# Redesigning a nanobody against a Cellulomonas DUF6318 protein

The target is a DUF6318 family protein from Cellulomonas fengjieae: MPPEAMSTPSGDGAAAAATYFTQLYAYAYATADLTAWKAMSEPDCQFCNSVTEDINSMILERGSETSAPIVVTSAVGTPIEPGAFYSATVHMHQGASTRYDRDGNVVTTGVARSYELLFALAWRDGWFVRQIDTTTLDETAAP

The starting nanobody, numbered sequentially along its chain: QVQLQESGGGLVQAGGSLRLSCAASGNISSLGLIGWYRQAPGKEREFVAAIFKSGFTNYADSVKGRFTISRDNAKNTVYLQMNSLKPEDTAVYYCASAGRGYWGQGTQVTVSS

Co-folded model of the target and the binder:
């Protein structure tokens, strides 16, 4: 369910939209339900399309994916072109995951990791994700 | 700490072209989004164009089709190619990472009729 904070074109609204979309990622992989994901994704969003393609491939193989929860630790939105274009920086922890094939065999595993996500967001009486840039966070890389 | 420095401004006749450069003193990828903004006398600073480290771009409506933002990671530089320039494009142009608070000193672009 989209948070009410998303109803306004502001930095805080952008942060709320980015947080919501980050949780939709987990939902889409857990359920194979891409409805809300696609509705919020711009057609040219390469990150969005790659996720959709991966989930569609998993569906075709009759596979599934389980994961520990995604935890969003911070979200900050910035107006870039107020009323139209925003950025949002999300820090999040993605839990460990396992993907299974149709026979229940493990296909792959993902280790738990933290990420910085930089969102490109459009406002058009609602939020649309134009792109997400990802950076893996390395706790040992602090100066 | 990252420093941003613009160059390439100048005087040009309407219909002409200029290419602005934004050189970064640190790793430009660490800044995330890099943008060009402009401020004409008596006006608020306004957004022109932005580029993400992935190459994704966004433009203000007033410059779409005329301006192209690009980046050269090997040179740690972002460019703004400005074509079909109009007198209303006259402004000081700033390179910035607005979300991180880094701003260049600005470069003057003057378009004469």
């Amino acid at each position: 369910m989209p948070p009410e904070a998303m109803s306004t074109p502001s930095g805080d609204g952008a942060a709320a939209a980015a947080t919501y979309f980050t949780q939709l990622y987990a939902y889409a992989y857990a359920t194979a339900d891409l409805t809300a994901w696609k509705a919020m994704s711009e057609p040219d969003c390469q990150f969005c399309n790659s996720v959709t393609e991966d989930i569609n491939s998993m569906i075709l193989e009759r596979g599934s994916e389980t994961s520990a929860p995604i935890v969003v630790t911070s979200a900050v939105g910035t107006p870039i072109e107020p009323g139209a274009f925003y950025s949002a920086t999300v820090h999040m922890h993605q839990g460990a995951s396992t993907r299974y094939d149709r026979d229940g065999n493990v296909v792959t595993t993902g280790v738990a990791r933290s990420y910085e996500l930089l969102f490109a967001l459009a406002w058009r009486d609602g939020w649309f994700v134009r792109q997400i840039d990802t950076t893996t966070l390395d706790e040992t890389a602090a100066p | 700490q990252v420093q941003l420095q613009e160059s390439g401004g100048g005087l040009v006749q309407a219909g002409g072209s200029l290419r602005l450069s934004c050189a970064a003193s640190g790793n430009i990828s660490s800044l995330g989004l890099i943008g060009w903004y402009r401020q004409a006398p008596g006006k608020e600073r306004e957004f022109v164009a932005a580029i993400f480290k992935s190459g994704f771009t966004n433009y203000a409506d007033s410059v779409k089709g005329r301006f192209t933002i690009s980046r050269d990671n090997a040179k740690n530089t972002v460019y703004l190619q400005m074509n079909s320039l109009k007198p209303e494009d006259t402004a000081v142009y700033y390179c910035a990472s607005a979300g991180r608070g880094y701003w260049g000193q600005g470069t003057q672009v003057t378009v004469s009729s």

Every structure and binding outcome here comes from prediction, and none has been measured.

## Round 1: p.Ser54Tyr and p.Phe56Leu

Both mutations fall in the binder's CDR2 loop. Ser54 hydrogen-bonds to target Asp133 through backbone and side chain, while Phe56 lies against target Phe85, Ala120, Arg130 and Gln131. Predicted binding after the pair is sharply reduced, so the starting design remains the incumbent.

Tyr54 rests on Asp133 without those bonds, and Leu56 reaches only Arg130. Either loss could contribute, and a new contact between binder Leu33 and target Ile80 does not compensate.

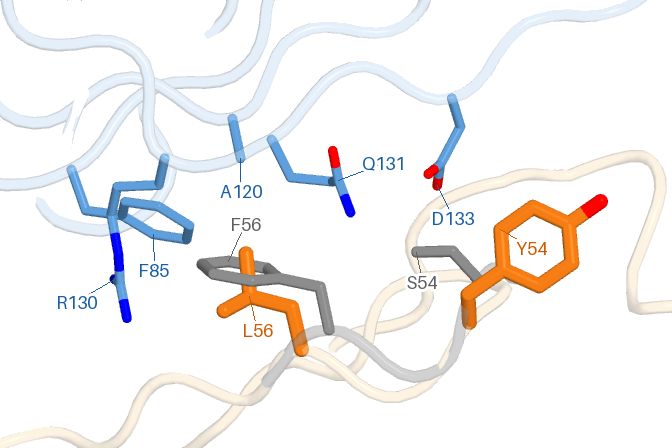
p.Ser54Tyr and p.Phe56Leu, old side chains gray and new orange, with target Phe85, Arg130 and Asp133 in blue. These views use one predicted model apiece and draw its polar contacts as dashes; some don't hold up in repeat predictions, and the text doesn't count them.

## Round 2: p.Leu33Phe

Binder Leu33, in CDR1, only grazes target Ile80 and Leu118. Upon mutation, the complex is predicted to form about as readily, and the incumbent stays.

Phe33 meets target Ile80 and Ser87, and binder Phe52 also picks up Ile80. Added packing alone seems to buy little here.

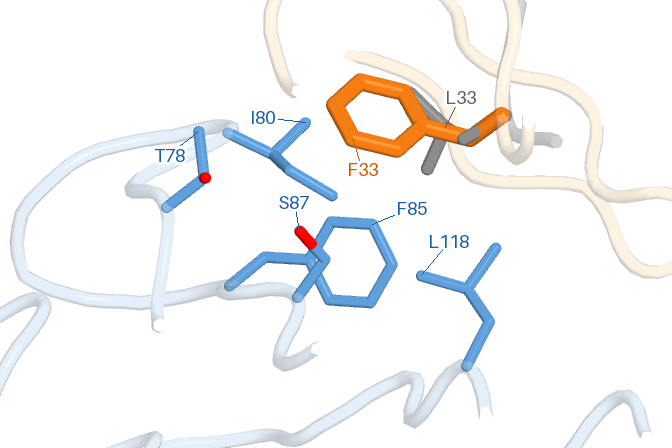
p.Leu33Phe beside target Ile80, Ser87 and Leu118.

## Round 3: p.Phe56Asn

The binder ring spanning target Phe85, Ala120, Arg130 and Gln131 becomes a small amide. Relative to the incumbent, this variant is expected to bind far worse.

Asn56 leaves that patch and merely brushes target Asp44 and Gln46. A short polar side chain probably cannot replace the ring's broad nonpolar surface.

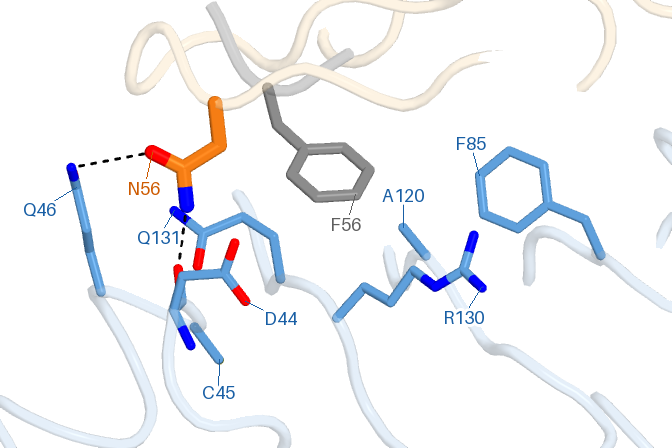
p.Phe56Asn with target Asp44, Gln46, Phe85 and Arg130.

## Round 4: p.Ser54Asp and p.Phe56Tyr

Binder Ser54, the partner of target Asp133, becomes acidic, and Phe56 on the target's Phe85 patch gains a hydroxyl. Carrying both, the nanobody is predicted to be a much weaker binder than the incumbent.

No reliable arrangement of the complex emerges. Repulsion between Asp54 and Asp133 is plausible, but the two mutations are not separated.

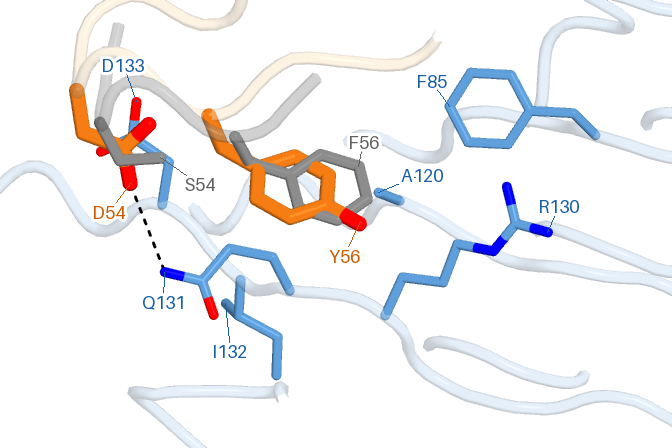
p.Ser54Asp and p.Phe56Tyr near target Phe85, Arg130 and Asp133.

## Round 5: p.Phe52Tyr and p.Phe56Ser

Binder Phe52, also in CDR2, contacts target Phe85, Leu118, Phe119, Ala120 and Asp133, sharing Phe85 and Ala120 with binder Phe56. Introducing these mutations is expected to lower binding greatly.

The nanobody cannot be placed with confidence. Burying a hydroxyl at 52 may be costly, as may losing the ring at 56.

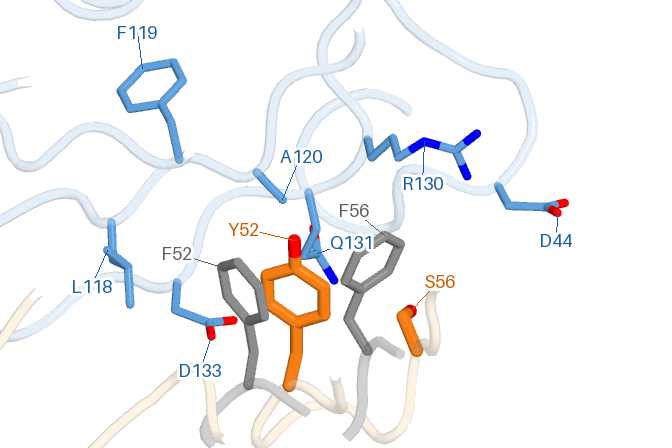
p.Phe52Tyr and p.Phe56Ser with target Leu118, Ala120 and Arg130.

## Round 6: p.Phe56Asp

An acid replaces the binder ring that covers target Phe85 and Ala120 beside Arg130. Computed against the incumbent, the outcome is strongly negative for binding.

There is no trustworthy pose to inspect. Aspartate could in principle pair with the arginine, but this result and round 3 suggest that nonpolar coverage matters more.

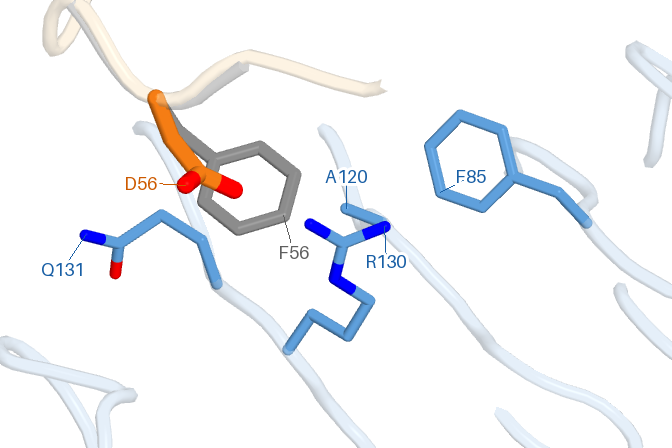
p.Phe56Asp with target Phe85, Ala120, Arg130 and Gln131.

## Round 7: p.Ser54Arg and p.Asn58Asp

In the binder's CDR2, Ser54 bonds to target Asp133, while Asn58 touches target Phe85 and hydrogen-bonds to Arg130. Modelled binding after these mutations is severely reduced.

Both new charges look complementary to their neighbors, yet no convincing complex forms. The original hydrogen-bond geometry may matter more than charge pairing, though no contacts are available to confirm it.

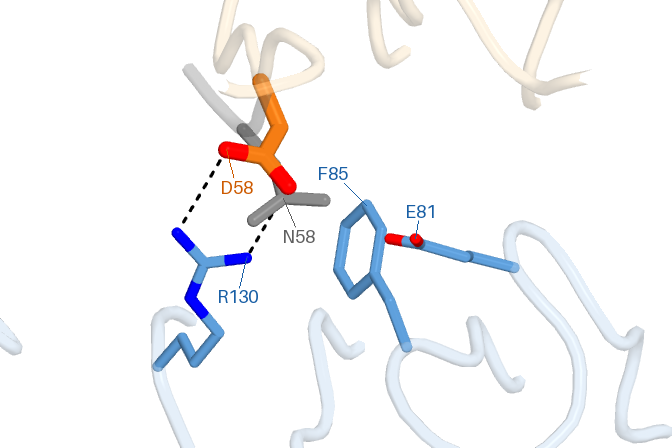
p.Asn58Asp near target Glu81, Phe85 and Arg130.

## Round 8: p.Gly32Leu and p.Phe56Tyr

Binder Gly32, in CDR1, hardly reaches target Leu118, and Phe56 occupies the target's Phe85 patch. Upon this double mutation, the complex is predicted to form less readily, and the starting design stands.

Leu32 settles against Leu118. Tyr56 hydrogen-bonds to target Arg130 but loses Phe85. Binder Lys53 also loses its bond to target Thr135, and Ser54 its backbone bond to target Asp133, suggesting that CDR2 sits less snugly.

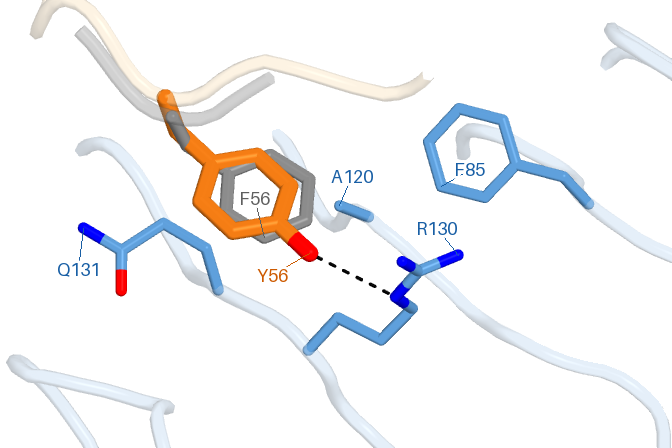
p.Phe56Tyr among target Phe85, Ala120, Arg130 and Gln131.

## Round 9: p.Ile28Leu and p.Leu33Val

In the binder's CDR1, Ile28 has no consistent target contact, and Leu33 skims target Ile80 and Leu118. Relative to the incumbent, the pair is predicted to bind better, and both mutations are carried forward.

Val33 now packs against Leu118, Leu28 still makes no steady contact, and binder Phe52 releases target Asp133. The compact valine may fit more comfortably, but an indirect effect of Leu28 cannot be excluded.

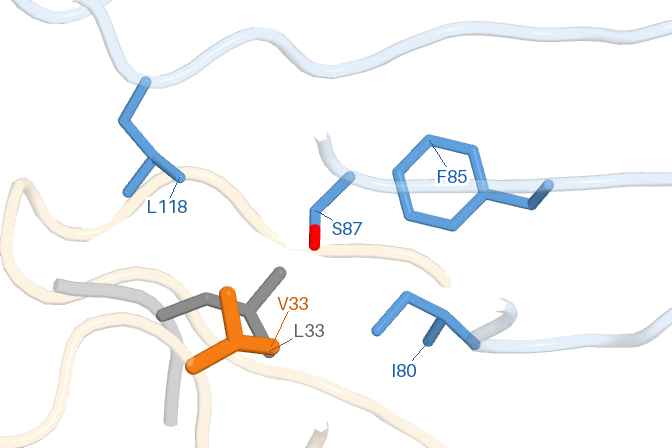
p.Leu33Val beside target Ile80, Ser87 and Leu118.

## Round 10: p.Gly99Val

Binder Gly99, in CDR3, lies just within reach of target Thr78. Carrying valine there, the nanobody is predicted to bind much like the incumbent, which is retained.

Val99 does rest against Thr78, but the contact may be too peripheral to matter.

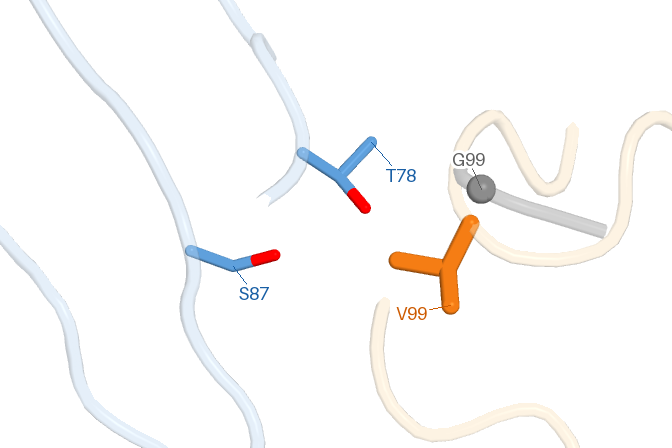
p.Gly99Val with target Thr78 and Ser87.

## Round 11: p.Gly32Thr and p.Phe52His

Binder Gly32 grazes target Leu118, while Phe52 now sits on target Phe85, Ser87, Leu118 and Ala120. Introducing the pair is expected to lower binding drastically.

The pose becomes uncertain. Polar histidine probably suits this mostly nonpolar surface poorly, although threonine might also strain CDR1.

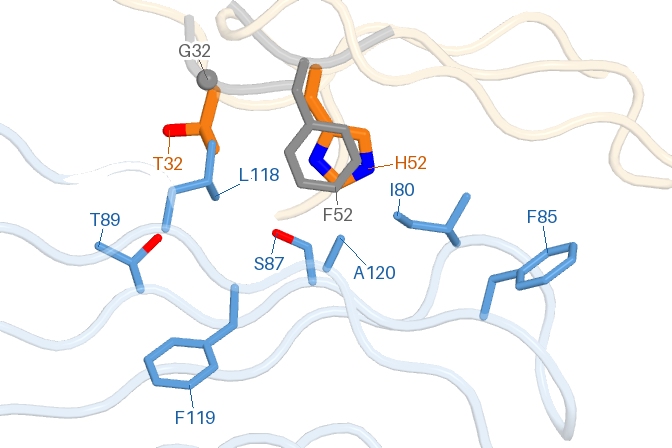
p.Gly32Thr and p.Phe52His near target Phe85, Leu118 and Ala120.

## Round 12: p.Phe52Met and p.Ser54Val

That same binder ring becomes methionine, and Ser54, hydrogen-bonded to target Asp133, becomes valine. Computed against the incumbent, the outcome is roughly flat for binding, and neither mutation is kept.

Met52 retains only target Leu118, Val54 leans on target Gln131 and Asp133, and binder Arg100 gains a salt bridge to target Glu116. Gains may offset losses. In this combination, at least, neither the ring nor the hydroxyl appears indispensable.

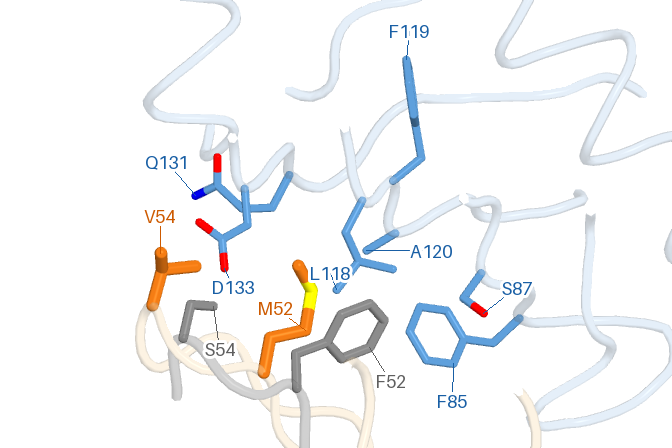
p.Phe52Met and p.Ser54Val with target Leu118, Gln131 and Asp133.

## Round 13: p.Val33Glu and p.Phe56Leu

Binder Val33 contacts target Leu118, and Phe56 covers target Phe85, Ala120, Arg130 and Gln131. Predicted binding after these mutations is improved, making this the incumbent.

Glu33 lies along target Ile80 and hydrogen-bonds to Ser87, whereas Leu56 keeps only Arg130. Binder Lys53 gains hydrogen bonds to target Asp133 and Thr134, while framework Tyr37 loses one to the Ile80 backbone. Glutamate's methylenes and polar tip may suit its mixed surroundings, but this round alone cannot assign credit.

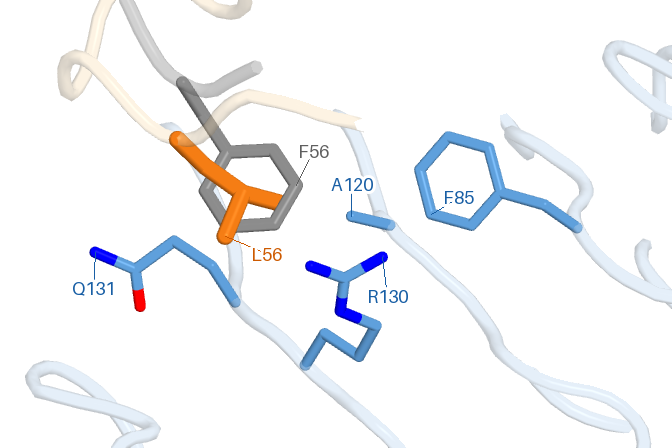
p.Phe56Leu with target Phe85, Ala120, Arg130 and Gln131.

## Round 14: p.Glu33Asp and p.Gly99Lys

Binder Glu33 engages target Ile80 and Ser87, and Gly99 lightly touches target Thr78. Upon mutating both, the complex is predicted to form less readily, so the incumbent holds.

Asp33 loses the Ser87 bond and makes only glancing contacts. Lys99 forms a salt bridge with target Glu116, but binder Arg100 loses its own. The likely picture is an acid that falls short and one bridge merely traded for another.

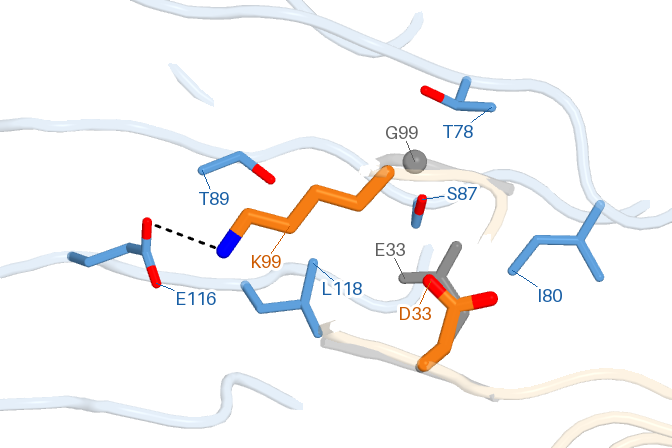
p.Glu33Asp and p.Gly99Lys near target Ile80, Ser87 and Glu116.

## Round 15: p.Leu56Phe

Binder Leu56, touching only target Arg130, reverts to phenylalanine. Relative to the incumbent, the revertant is expected to bind better, and it takes over.

The ring recovers target Phe85, Ala120 and Gln131, apparently outweighing losses such as the backbone bond from binder Thr57 to Arg130. Only Glu33 now distinguishes this design from that of round 9, so the gain in round 13 probably comes from glutamate, despite the leucine.

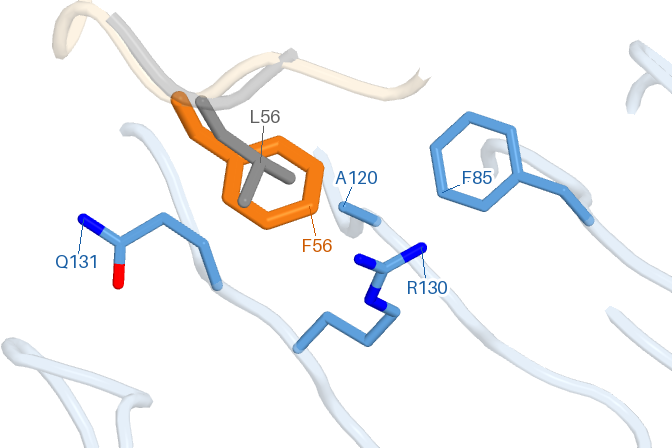
p.Leu56Phe among target Phe85, Ala120, Arg130 and Gln131.

## Round 16: p.Glu33Asn

Binder Glu33, resting on target Ile80 and bonded to Ser87, becomes a shorter, neutral amide. Carrying it, the nanobody is predicted to be a weaker binder than the incumbent, so glutamate stays.

Asn33 only skims target Ile80, Ser87 and Leu118. Aspartate does the same while keeping the charge, which points to reach as the likely problem.

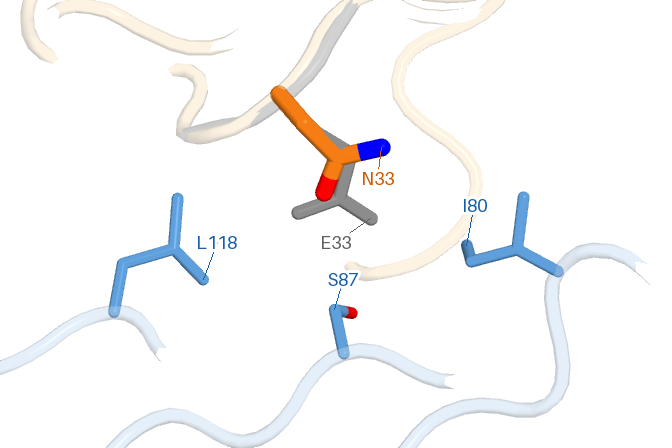
p.Glu33Asn beside target Ile80, Ser87 and Leu118.

## Round 17: p.Ser54Lys and p.Phe56Asn

Binder Ser54 hydrogen-bonds to target Asp133, and Phe56 again covers the target's Phe85 patch. Introducing these mutations is expected to lower binding steeply, leaving the incumbent in place.

No dependable pose results. Asn56 alone is damaging in round 3, and any attraction between Lys54 and Asp133 appears unable to rescue it.

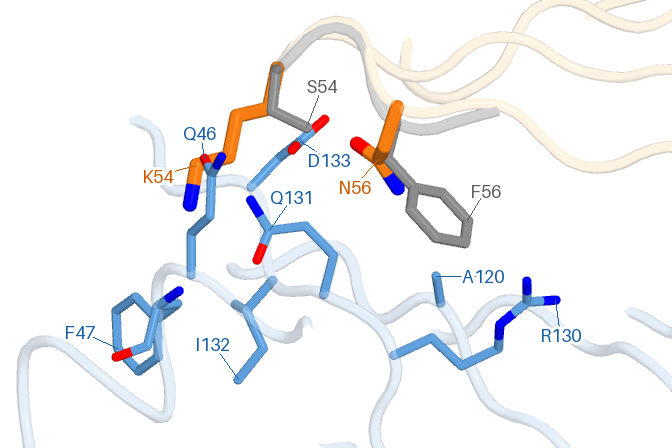
p.Ser54Lys and p.Phe56Asn laid onto the earlier design's pose, with target Ala120, Arg130 and Asp133.

## What this target wants

The best design overall is that of round 15: QVQLQESGGGLVQAGGSLRLSCAASGNLSSLGEIGWYRQAPGKEREFVAAIFKSGFTNYADSVKGRFTISRDNAKNTVYLQMNSLKPEDTAVYYCASAGRGYWGQGTQVTVSS

It carries p.Ile28Leu and p.Leu33Glu, has a confidently modelled interface, and is predicted to bind far better than the start.

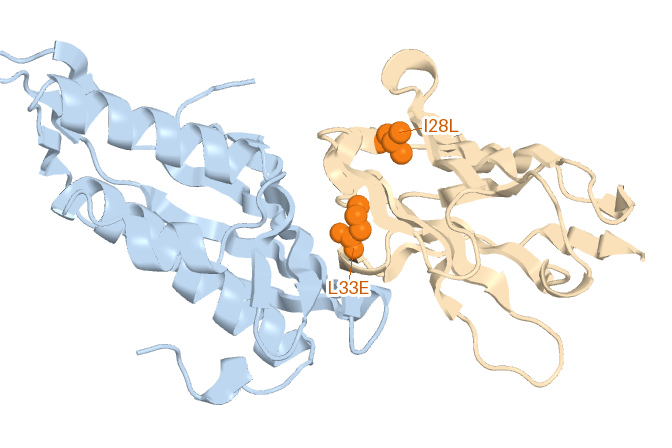
The final complex, target pale blue and binder pale orange, with binder Leu28 and Glu33 as orange spheres.

The predictions favor a binder that lays CDR2 across the target's strands. Position 56 does best as phenylalanine, covering target Phe85, Ala120, Arg130 and Gln131. Position 52 appears to need a nonpolar side chain against target Leu118, and position 54 a small, uncharged one beside target Asp133. Phenylalanine and serine serve there, with methionine and valine tolerated together. In CDR1, position 33 favors glutamate, long enough to cross target Ile80 and bond to Ser87.

The supporting contacts are not tested individually. Binder Lys53 bonds to target Asp133, Thr134 and Thr135, binder Asn58 to target Arg130, and binder Arg100 to target Glu116, while framework Tyr37 and Phe47 cover target Ile80.

The predictions disfavor small polar residues at binder position 56 and short polar ones at 33. Variants with polar rings at 52, or charged or bulky residues at 54, also fare badly, though always alongside a second mutation. Added contacts at 32 and 99 bring no predicted gain in the variants tried.